Engineer: This site asks a binder to cover exposed hydrophobic strands while accommodating the charged side chains and polar loop backbone around them. It belongs to a MoaD/ThiS family protein from the TACK group.

The target sequence is: MKDMKLKFLGKPRELLGKELTIDLEDRVTLREIINTLPEEVQKLITDGKKFKMIVLINGVSAESKGGLEAEVGPEDEIIIMPEVGGGYSLFTLDRKE

The starting minibinder, 76 residues long, is: MSEEDRREVQRLLVRILSILKPVGELPNPELSRMRMKVLHMLDDAEDNGFKLEAMRATMAEAEKLEGAYEKIKAAQ

This is the structural model for those sequences.
């Protein structure tokens, strides 16, 4: 059975690692997936109504598919990454020089 | 990583993210493939510490995606 993949770039990656594999039998909403994450990570991704980060479903903006109510399921790849602009602080560049 | 390399990586990152900033639904599968390739390259680059050579390769691929966007925009 193939799983849904949830990949993180930037700050959430530091908190959760680069990827989570979520075993889904049915389609669910992005809201439901995000609600399973630690609260600190949830607050980085959304304010409860809108995304604060870029969320892509198979490379396409989740906003175009219903935002937090967008349906996702097995074999989907979800990528969550910082917005453009002030995003430098949301990516950790290598400090191990 | 030198301070100079770190600054260059930061500039590339901002530019790549600007190109990746989502637009609405993509009009064709080729753009989707190009976008996913850039995203996977960026994922790998972060995993390996944002090495400058990897970031430059990612930027080159992002420029191809940007060019493809411009072609579609111009055809409208």
């Amino acid at each position: 059975m193939k799983d849904m993949k949830l990949k993180f770039l930037g700050k959430p990656r530091e908190l959760l690692g680069k990827e989570l594999t979520i075993d889904l039998e049915d389609r669910v909403t992005l809201r439901e997936i995000i609600n399973t994450l630690p609260e600190e990570v949830q607050k980085l991704i959304t304010d409860g109504k809108k995304f604060k980060m870029i969320v892509l479903i198979n490379g396409v903006s989740a906003e175009s598919k219903g935002g937090l109510e967008a349906e996702v399921g097995p074999e989907d790849e979800i990528i969550i990454m910082p917005e453009v602009g002030g995003g430098y602080s949301l990516f950790t560049l290598d400090r191990k020089e | 990583m030198s301070e100079e390399d770190r600054r260059e990586v930061q500039r590339l990152l901002v530019r790549i993210l600007s190109i990746l900033k989502p637009v609405g639904e993509l009009p064709n599968p080729e753009l989707s493939r190009m976008r996913m390739k850039v995203l996977h390259m960026l994922d790998d680059a972060e995993d390996n510490g944002f090495k400058l050579e990897a970031m430059r390769a990612t930027m080159a691929e992002a420029e191809k995606l940007e060019g493809a966007y411009e072609k579609i925009k111009a055809a409208q």

Analyst: Its first two helices face target Leu9, Leu56, Ile79 and Met81, with binder Asp43, Glu46 and Asp47 gathered around target Arg13. All structures and effects on binding here are computed predictions, not measurements. Each trial mutates the parent sequence, the best binder so far, and is compared with it.

Engineer: What does Arg35Val/Asp47Glu do?

Analyst: It ranks far better and becomes the parent sequence. On helix 2, Val35 packs against target Gly59, whose backbone the arginine hydrogen-bonded. Asp47 formed salt bridges with target Arg13 and Lys18, while the longer Glu47 pairs with Arg13 alone. Binder Gly24 also gains a backbone hydrogen bond with target Ser61. The compact valine may let that loop sit closer, but either mutation could be responsible.

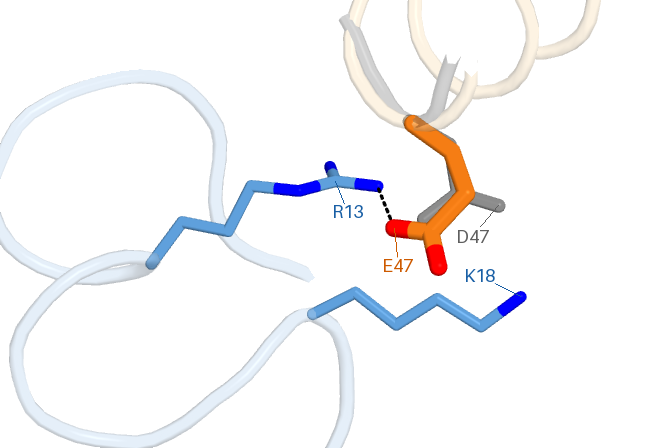
Asp47Glu, with the old side chain gray, the new one orange, and target Arg13 and Lys18 blue. Only one of the repeated predictions is pictured each time, with dashes for its possible hydrogen bonds; only those that persist from model to model count as bonds in the text.

Engineer: And Leu20Met/Glu47Asp?

Analyst: Predicted binding is far weaker. On helix 1, Leu20 rests against target Met81, whereas methionine only grazes it and target Leu56. Asp47 recovers the bridge to target Lys18, so an extra ion pair is no guarantee of improvement.

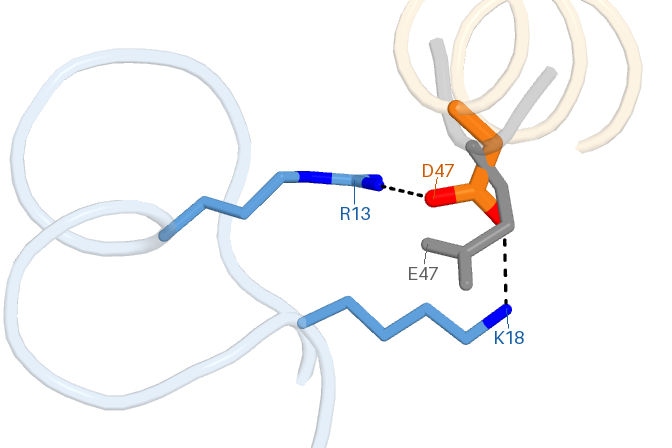
Glu47Asp beside target Arg13 and Lys18.

Engineer: How does Glu3Tyr/Leu17Tyr fare?

Analyst: It ranks worse. Binder position 3 has no stable contact either way. Leu17, on helix 1, packs against target Met81 and Tyr88; tyrosine keeps both, adds target Pro82, Val84 and Gly85, and hydrogen-bonds to Tyr88. These richer contacts do not explain the decline.

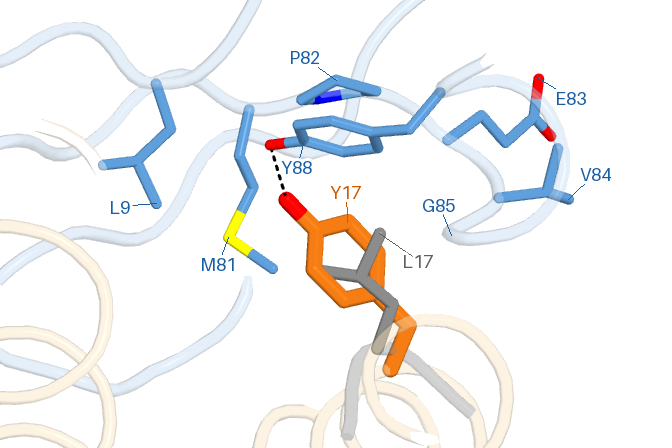
Leu17Tyr with target Met81, Pro82, Val84, Gly85 and Tyr88.

Engineer: What about Glu3Asp/Glu47Lys?

Analyst: Predicted binding weakens. Binder residue 3 still lacks a steady partner, while Lys47 loses the salt bridge and only brushes target Arg13. Placing a positive charge beside arginine is the likelier cause.

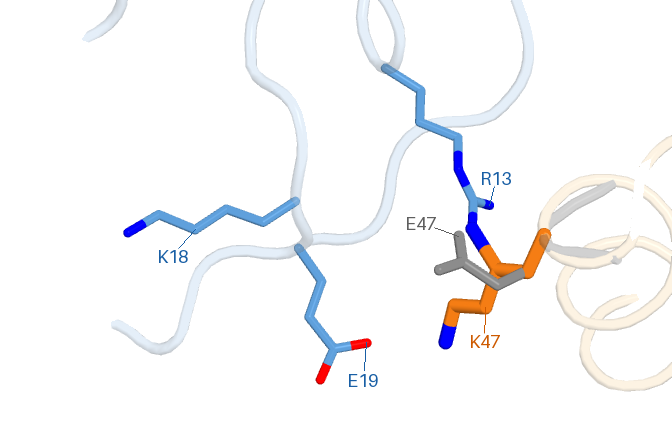
Glu47Lys near target Arg13, Lys18 and Glu19.

Engineer: What happens with Gln10Pro/Glu47Arg?

Analyst: That trial ranks far worse. Arg47 lies against target Lys18 and near Arg13, replacing a salt bridge with like charges. Pro10 touches target Tyr88 where glutamine touched Leu93, but proline lacks the amide hydrogen that helix 1 needs there. Both mutations plausibly hurt.

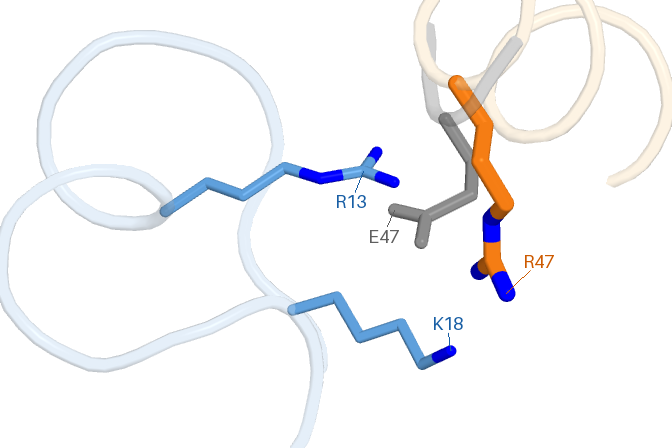
Glu47Arg alongside target Arg13 and Lys18.

Engineer: And Ser18Val/Gly24Lys?

Analyst: It ranks worse. On helix 1, either residue at 18 only skims target Val84. Lys24 keeps the backbone bond to target Ser61 and adds packing against Ile54 and Leu56. However, binder Leu17 and Leu20 lose target Met81, and binder Lys21 loses target Ile54, suggesting that the long side chain displaces its neighbours.

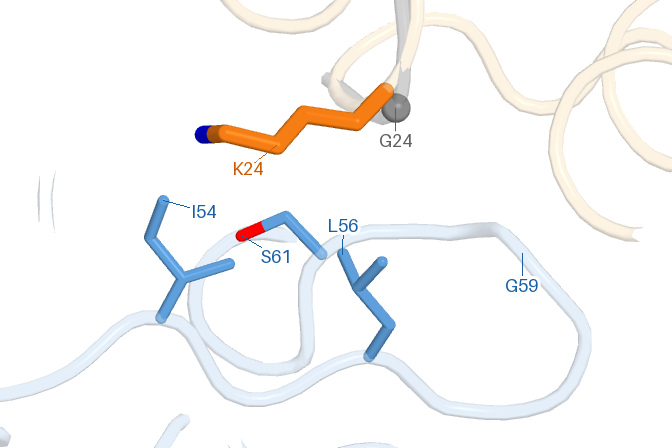
Gly24Lys with target Ile54, Leu56 and Ser61.

Engineer: What comes of Gly24Glu/Glu46Pro?

Analyst: Predicted binding is much weaker, and the complex cannot be placed reliably, so the new contacts are unknown. In the parent sequence, Gly24 bonds to target Ser61, while Glu46 lies against target Leu9 and Arg13 and hydrogen-bonds to the Gly10 backbone. Proline cannot supply that side-chain bond and may distort helix 2, though Glu24 could also contribute.

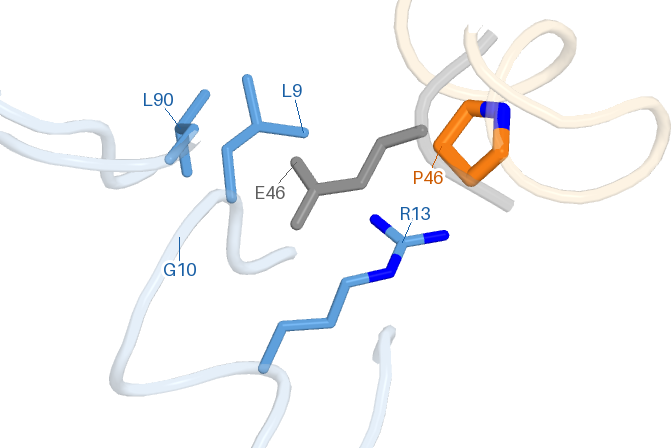
Glu46Pro, laid onto the parent's pose, near target Leu9, Gly10 and Arg13.

Engineer: How about Leu17Arg/Glu47Gln?

Analyst: This pair ranks far worse. Arg17 keeps target Tyr88 but trades Met81 for Val84, bringing charge to a largely nonpolar patch. Neutral Gln47 hydrogen-bonds to target Lys18 instead of pairing with Arg13. Either exchange could be costly.

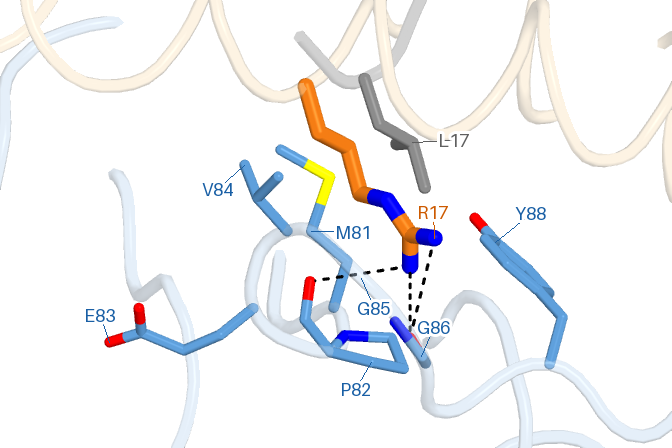
Leu17Arg among target Met81, Val84 and Tyr88.

Engineer: What does Met1Asn/Glu25Asp give?

Analyst: Weaker predicted binding. The binder's first residue has no lasting contact in either form. On helix 1, Glu25 only grazes target Ser61 and Ser64, while Asp25 hydrogen-bonds to Ser61. The contacts leave this result unexplained.

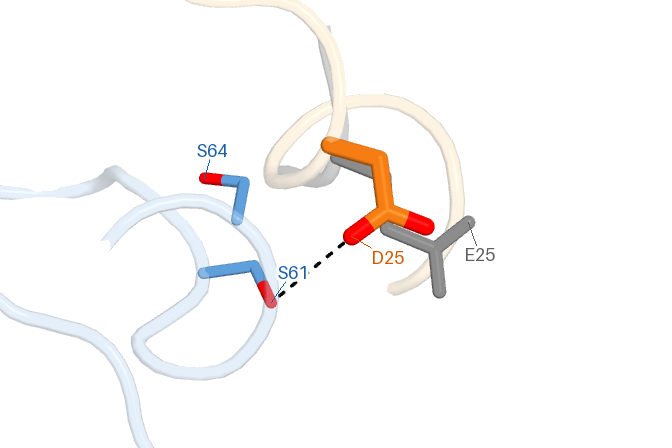
Glu25Asp beside target Ser61 and Ser64.

Engineer: And Glu25Lys/Ser32Ala?

Analyst: It ranks about the same, so the parent sequence stays. Two marginal positions engage more closely: the Lys25 backbone bonds to target Ser64, and Ala32 on helix 2 settles against target Gly59. Binder Asp43 loses its backbone bond to target Arg13, perhaps offsetting those gains.

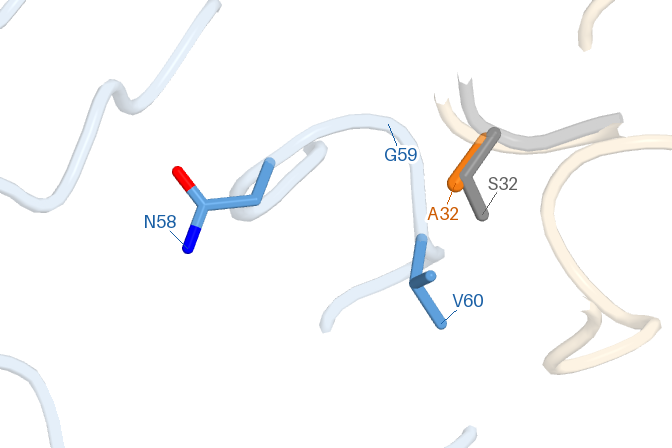
Ser32Ala with target Asn58, Gly59 and Val60.

Engineer: Where does Glu25Ser/Asp43Tyr land?

Analyst: It ranks worse. Ser25, like the glutamate, hardly reaches target Ser61 and Ser64. On helix 2, Tyr43 spreads over target Lys7, Leu9 and Lys18 and hydrogen-bonds to Glu19 and the Lys18 backbone. It keeps the backbone bond to target Arg13 but forfeits the salt bridge, suggesting that charge matters more here than coverage.

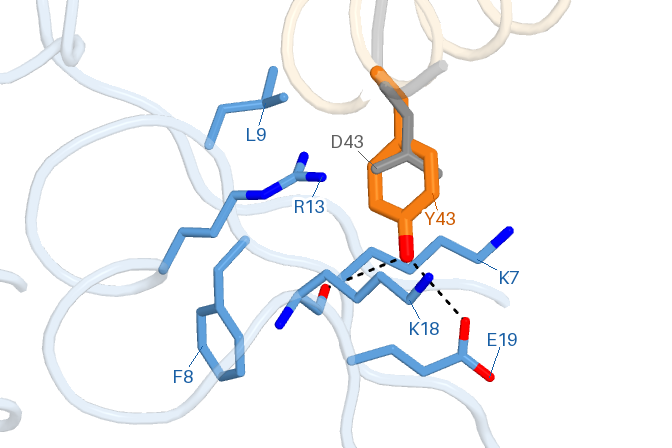
Asp43Tyr among target Lys7, Leu9, Arg13, Lys18 and Glu19.

Engineer: What about Gly24Ser/Glu25Leu?

Analyst: Predicted binding is stronger, and both mutations join the parent sequence. Ser24 retains the backbone bond to target Ser61 and now packs against it. Leu25 turns a glancing approach into packing against Ser61 and a backbone bond to target Ser64. Elsewhere, binder Gln10, Asp43 and Glu46 pick up target Ser89, Leu9 and Tyr88, respectively. A snugger fit around the backbone bond may help, though neither mutation is isolated.

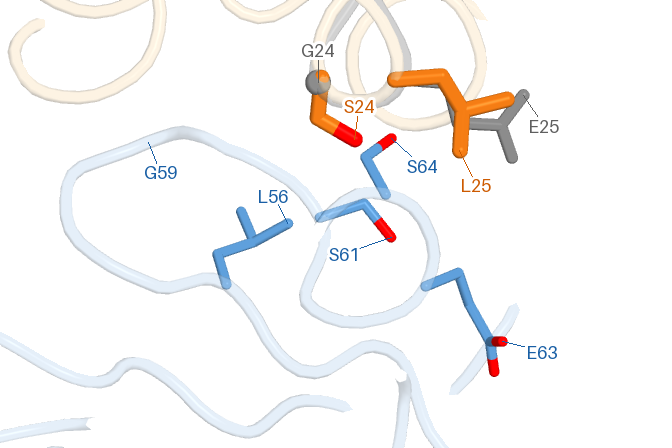
Gly24Ser/Glu25Leu beside target Ser61 and Ser64.

Engineer: How does Arg6Lys/Met36Tyr compare?

Analyst: It ranks far worse. On helix 2, Met36 lies across target Asn58, Gly59, Glu77 and Ile79. Tyrosine keeps the first two and hydrogen-bonds to Glu77 but loses Ile79, so a rigid ring may fit poorly. On helix 1, Lys6 meets target Leu93 and Asp94 where arginine met Phe91, and binder Leu13 and Leu17 switch from target Tyr88 to Phe91, which clouds the cause.

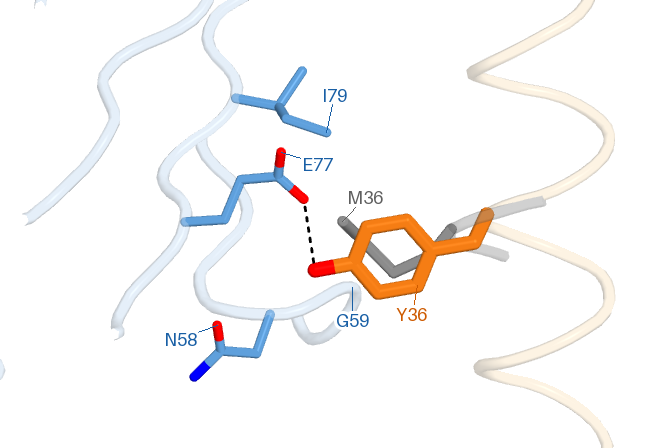
Met36Tyr with target Asn58, Gly59, Glu77 and Ile79.

Engineer: And Pro27Phe/Glu47Ala?

Analyst: Predicted binding is far weaker. In the binder loop after helix 1, Pro27 only brushes target Val60, while phenylalanine covers Val60, Ser64 and Lys65. Ala47, however, cannot form the salt bridge to target Arg13. That loss probably matters, although removing proline could also loosen the loop.

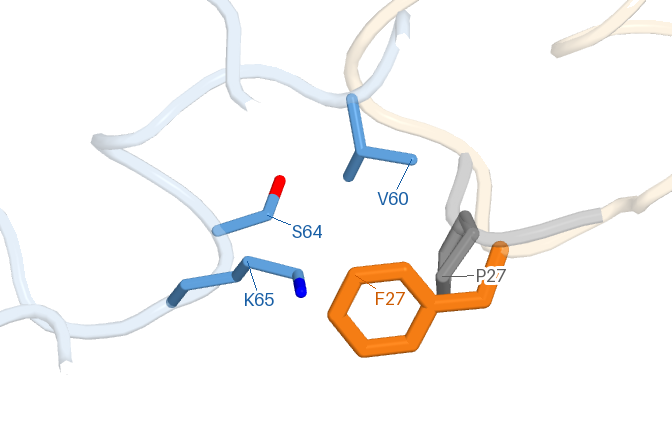
Pro27Phe near target Val60, Ser64 and Lys65.

Engineer: What does Leu39Ala/Glu63Asp do?

Analyst: It ranks better and is carried forward. On helix 2, Leu39 packs against target Leu56, Ile79 and Met81, which alanine scarcely reaches. Binder position 63, on helix 3, has no steady contact before or after. Binder Val9, Leu13 and Lys21 gain target Leu93, Phe91 and Glu83, respectively, while packing against target Tyr88 and Ser89 is lost. A smaller residue may let the helices settle differently, but the contacts offer no clear explanation.

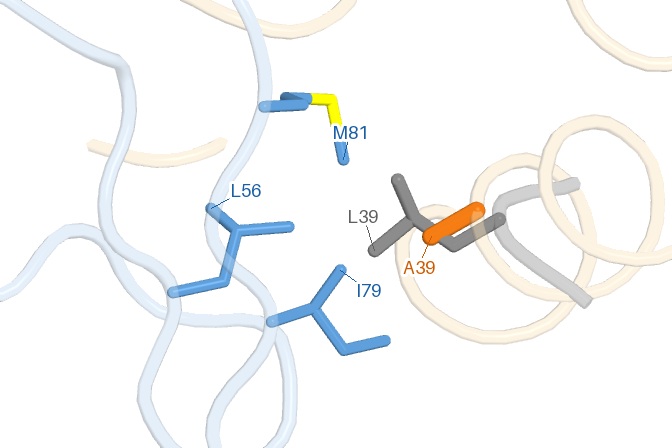
Leu39Ala facing target Leu56, Ile79 and Met81.

Engineer: How about Arg6His/Met36Ser?

Analyst: Predicted binding is essentially unchanged, and neither mutation is kept. Arg6 packs against target Leu93 and pairs with Asp94, whereas His6 hydrogen-bonds to target Arg95. Ser36 exchanges methionine's broad packing for a hydrogen bond to the target's Gly59 backbone, which may compensate.

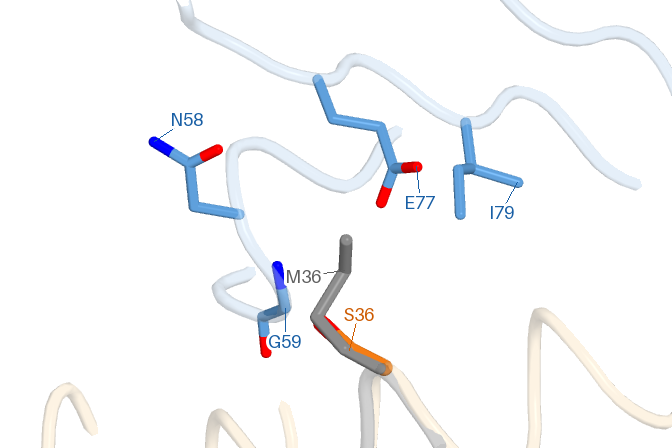
Met36Ser with target Asn58, Gly59, Glu77 and Ile79.

Engineer: Which design ranks best overall?

Analyst: The one carrying Gly24Ser/Glu25Leu/Arg35Val/Leu39Ala/Asp47Glu/Glu63Asp. It ranks far better than the start, and its interface is confidently predicted.

Its sequence is: MSEEDRREVQRLLVRILSILKPVSLLPNPELSRMVMKVAHMLDDAEENGFKLEAMRATMAEADKLEGAYEKIKAAQ

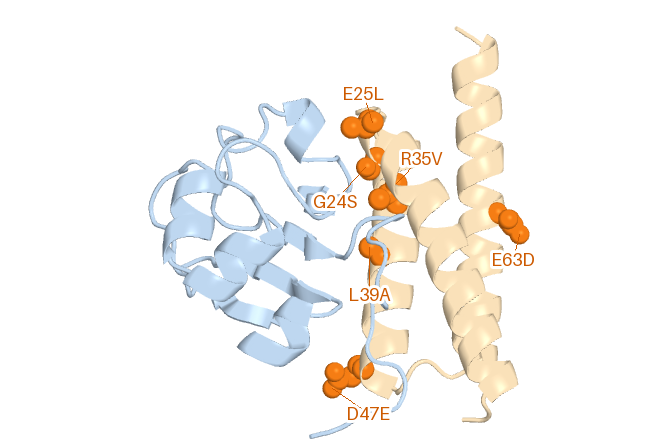
The final complex, with the target pale blue, the binder pale orange, and side chains that differ from the start as orange spheres.

Engineer: What does this target want from a binder?

Analyst: The mutations come in pairs, so lessons about single positions are inferences. The predictions favor binder Asp43, Glu46 and Glu47 as an acidic cluster around target Arg13; every trial replacing one ranks worse, even with aspartate at 47. They also favor nonpolar packing, with binder Leu17 and Leu20 on target Met81, and binder Val9, Leu13 and Phe50 along target Phe91 and Leu93.

Around target Gly59 and Ser61, they favor a small Ser24 with its backbone bond, Leu25 beside it, and a compact Val35. Alanine suffices at binder position 39, and 36 appears to accept methionine or serine more readily than tyrosine. The predictions argue against positive charge at binder position 47, tyrosine or arginine at 17, long charged side chains at 24, and proline at helical positions 10 and 46. Above all, they disfavor adding surface contact at the expense of the salt bridges to target Arg13.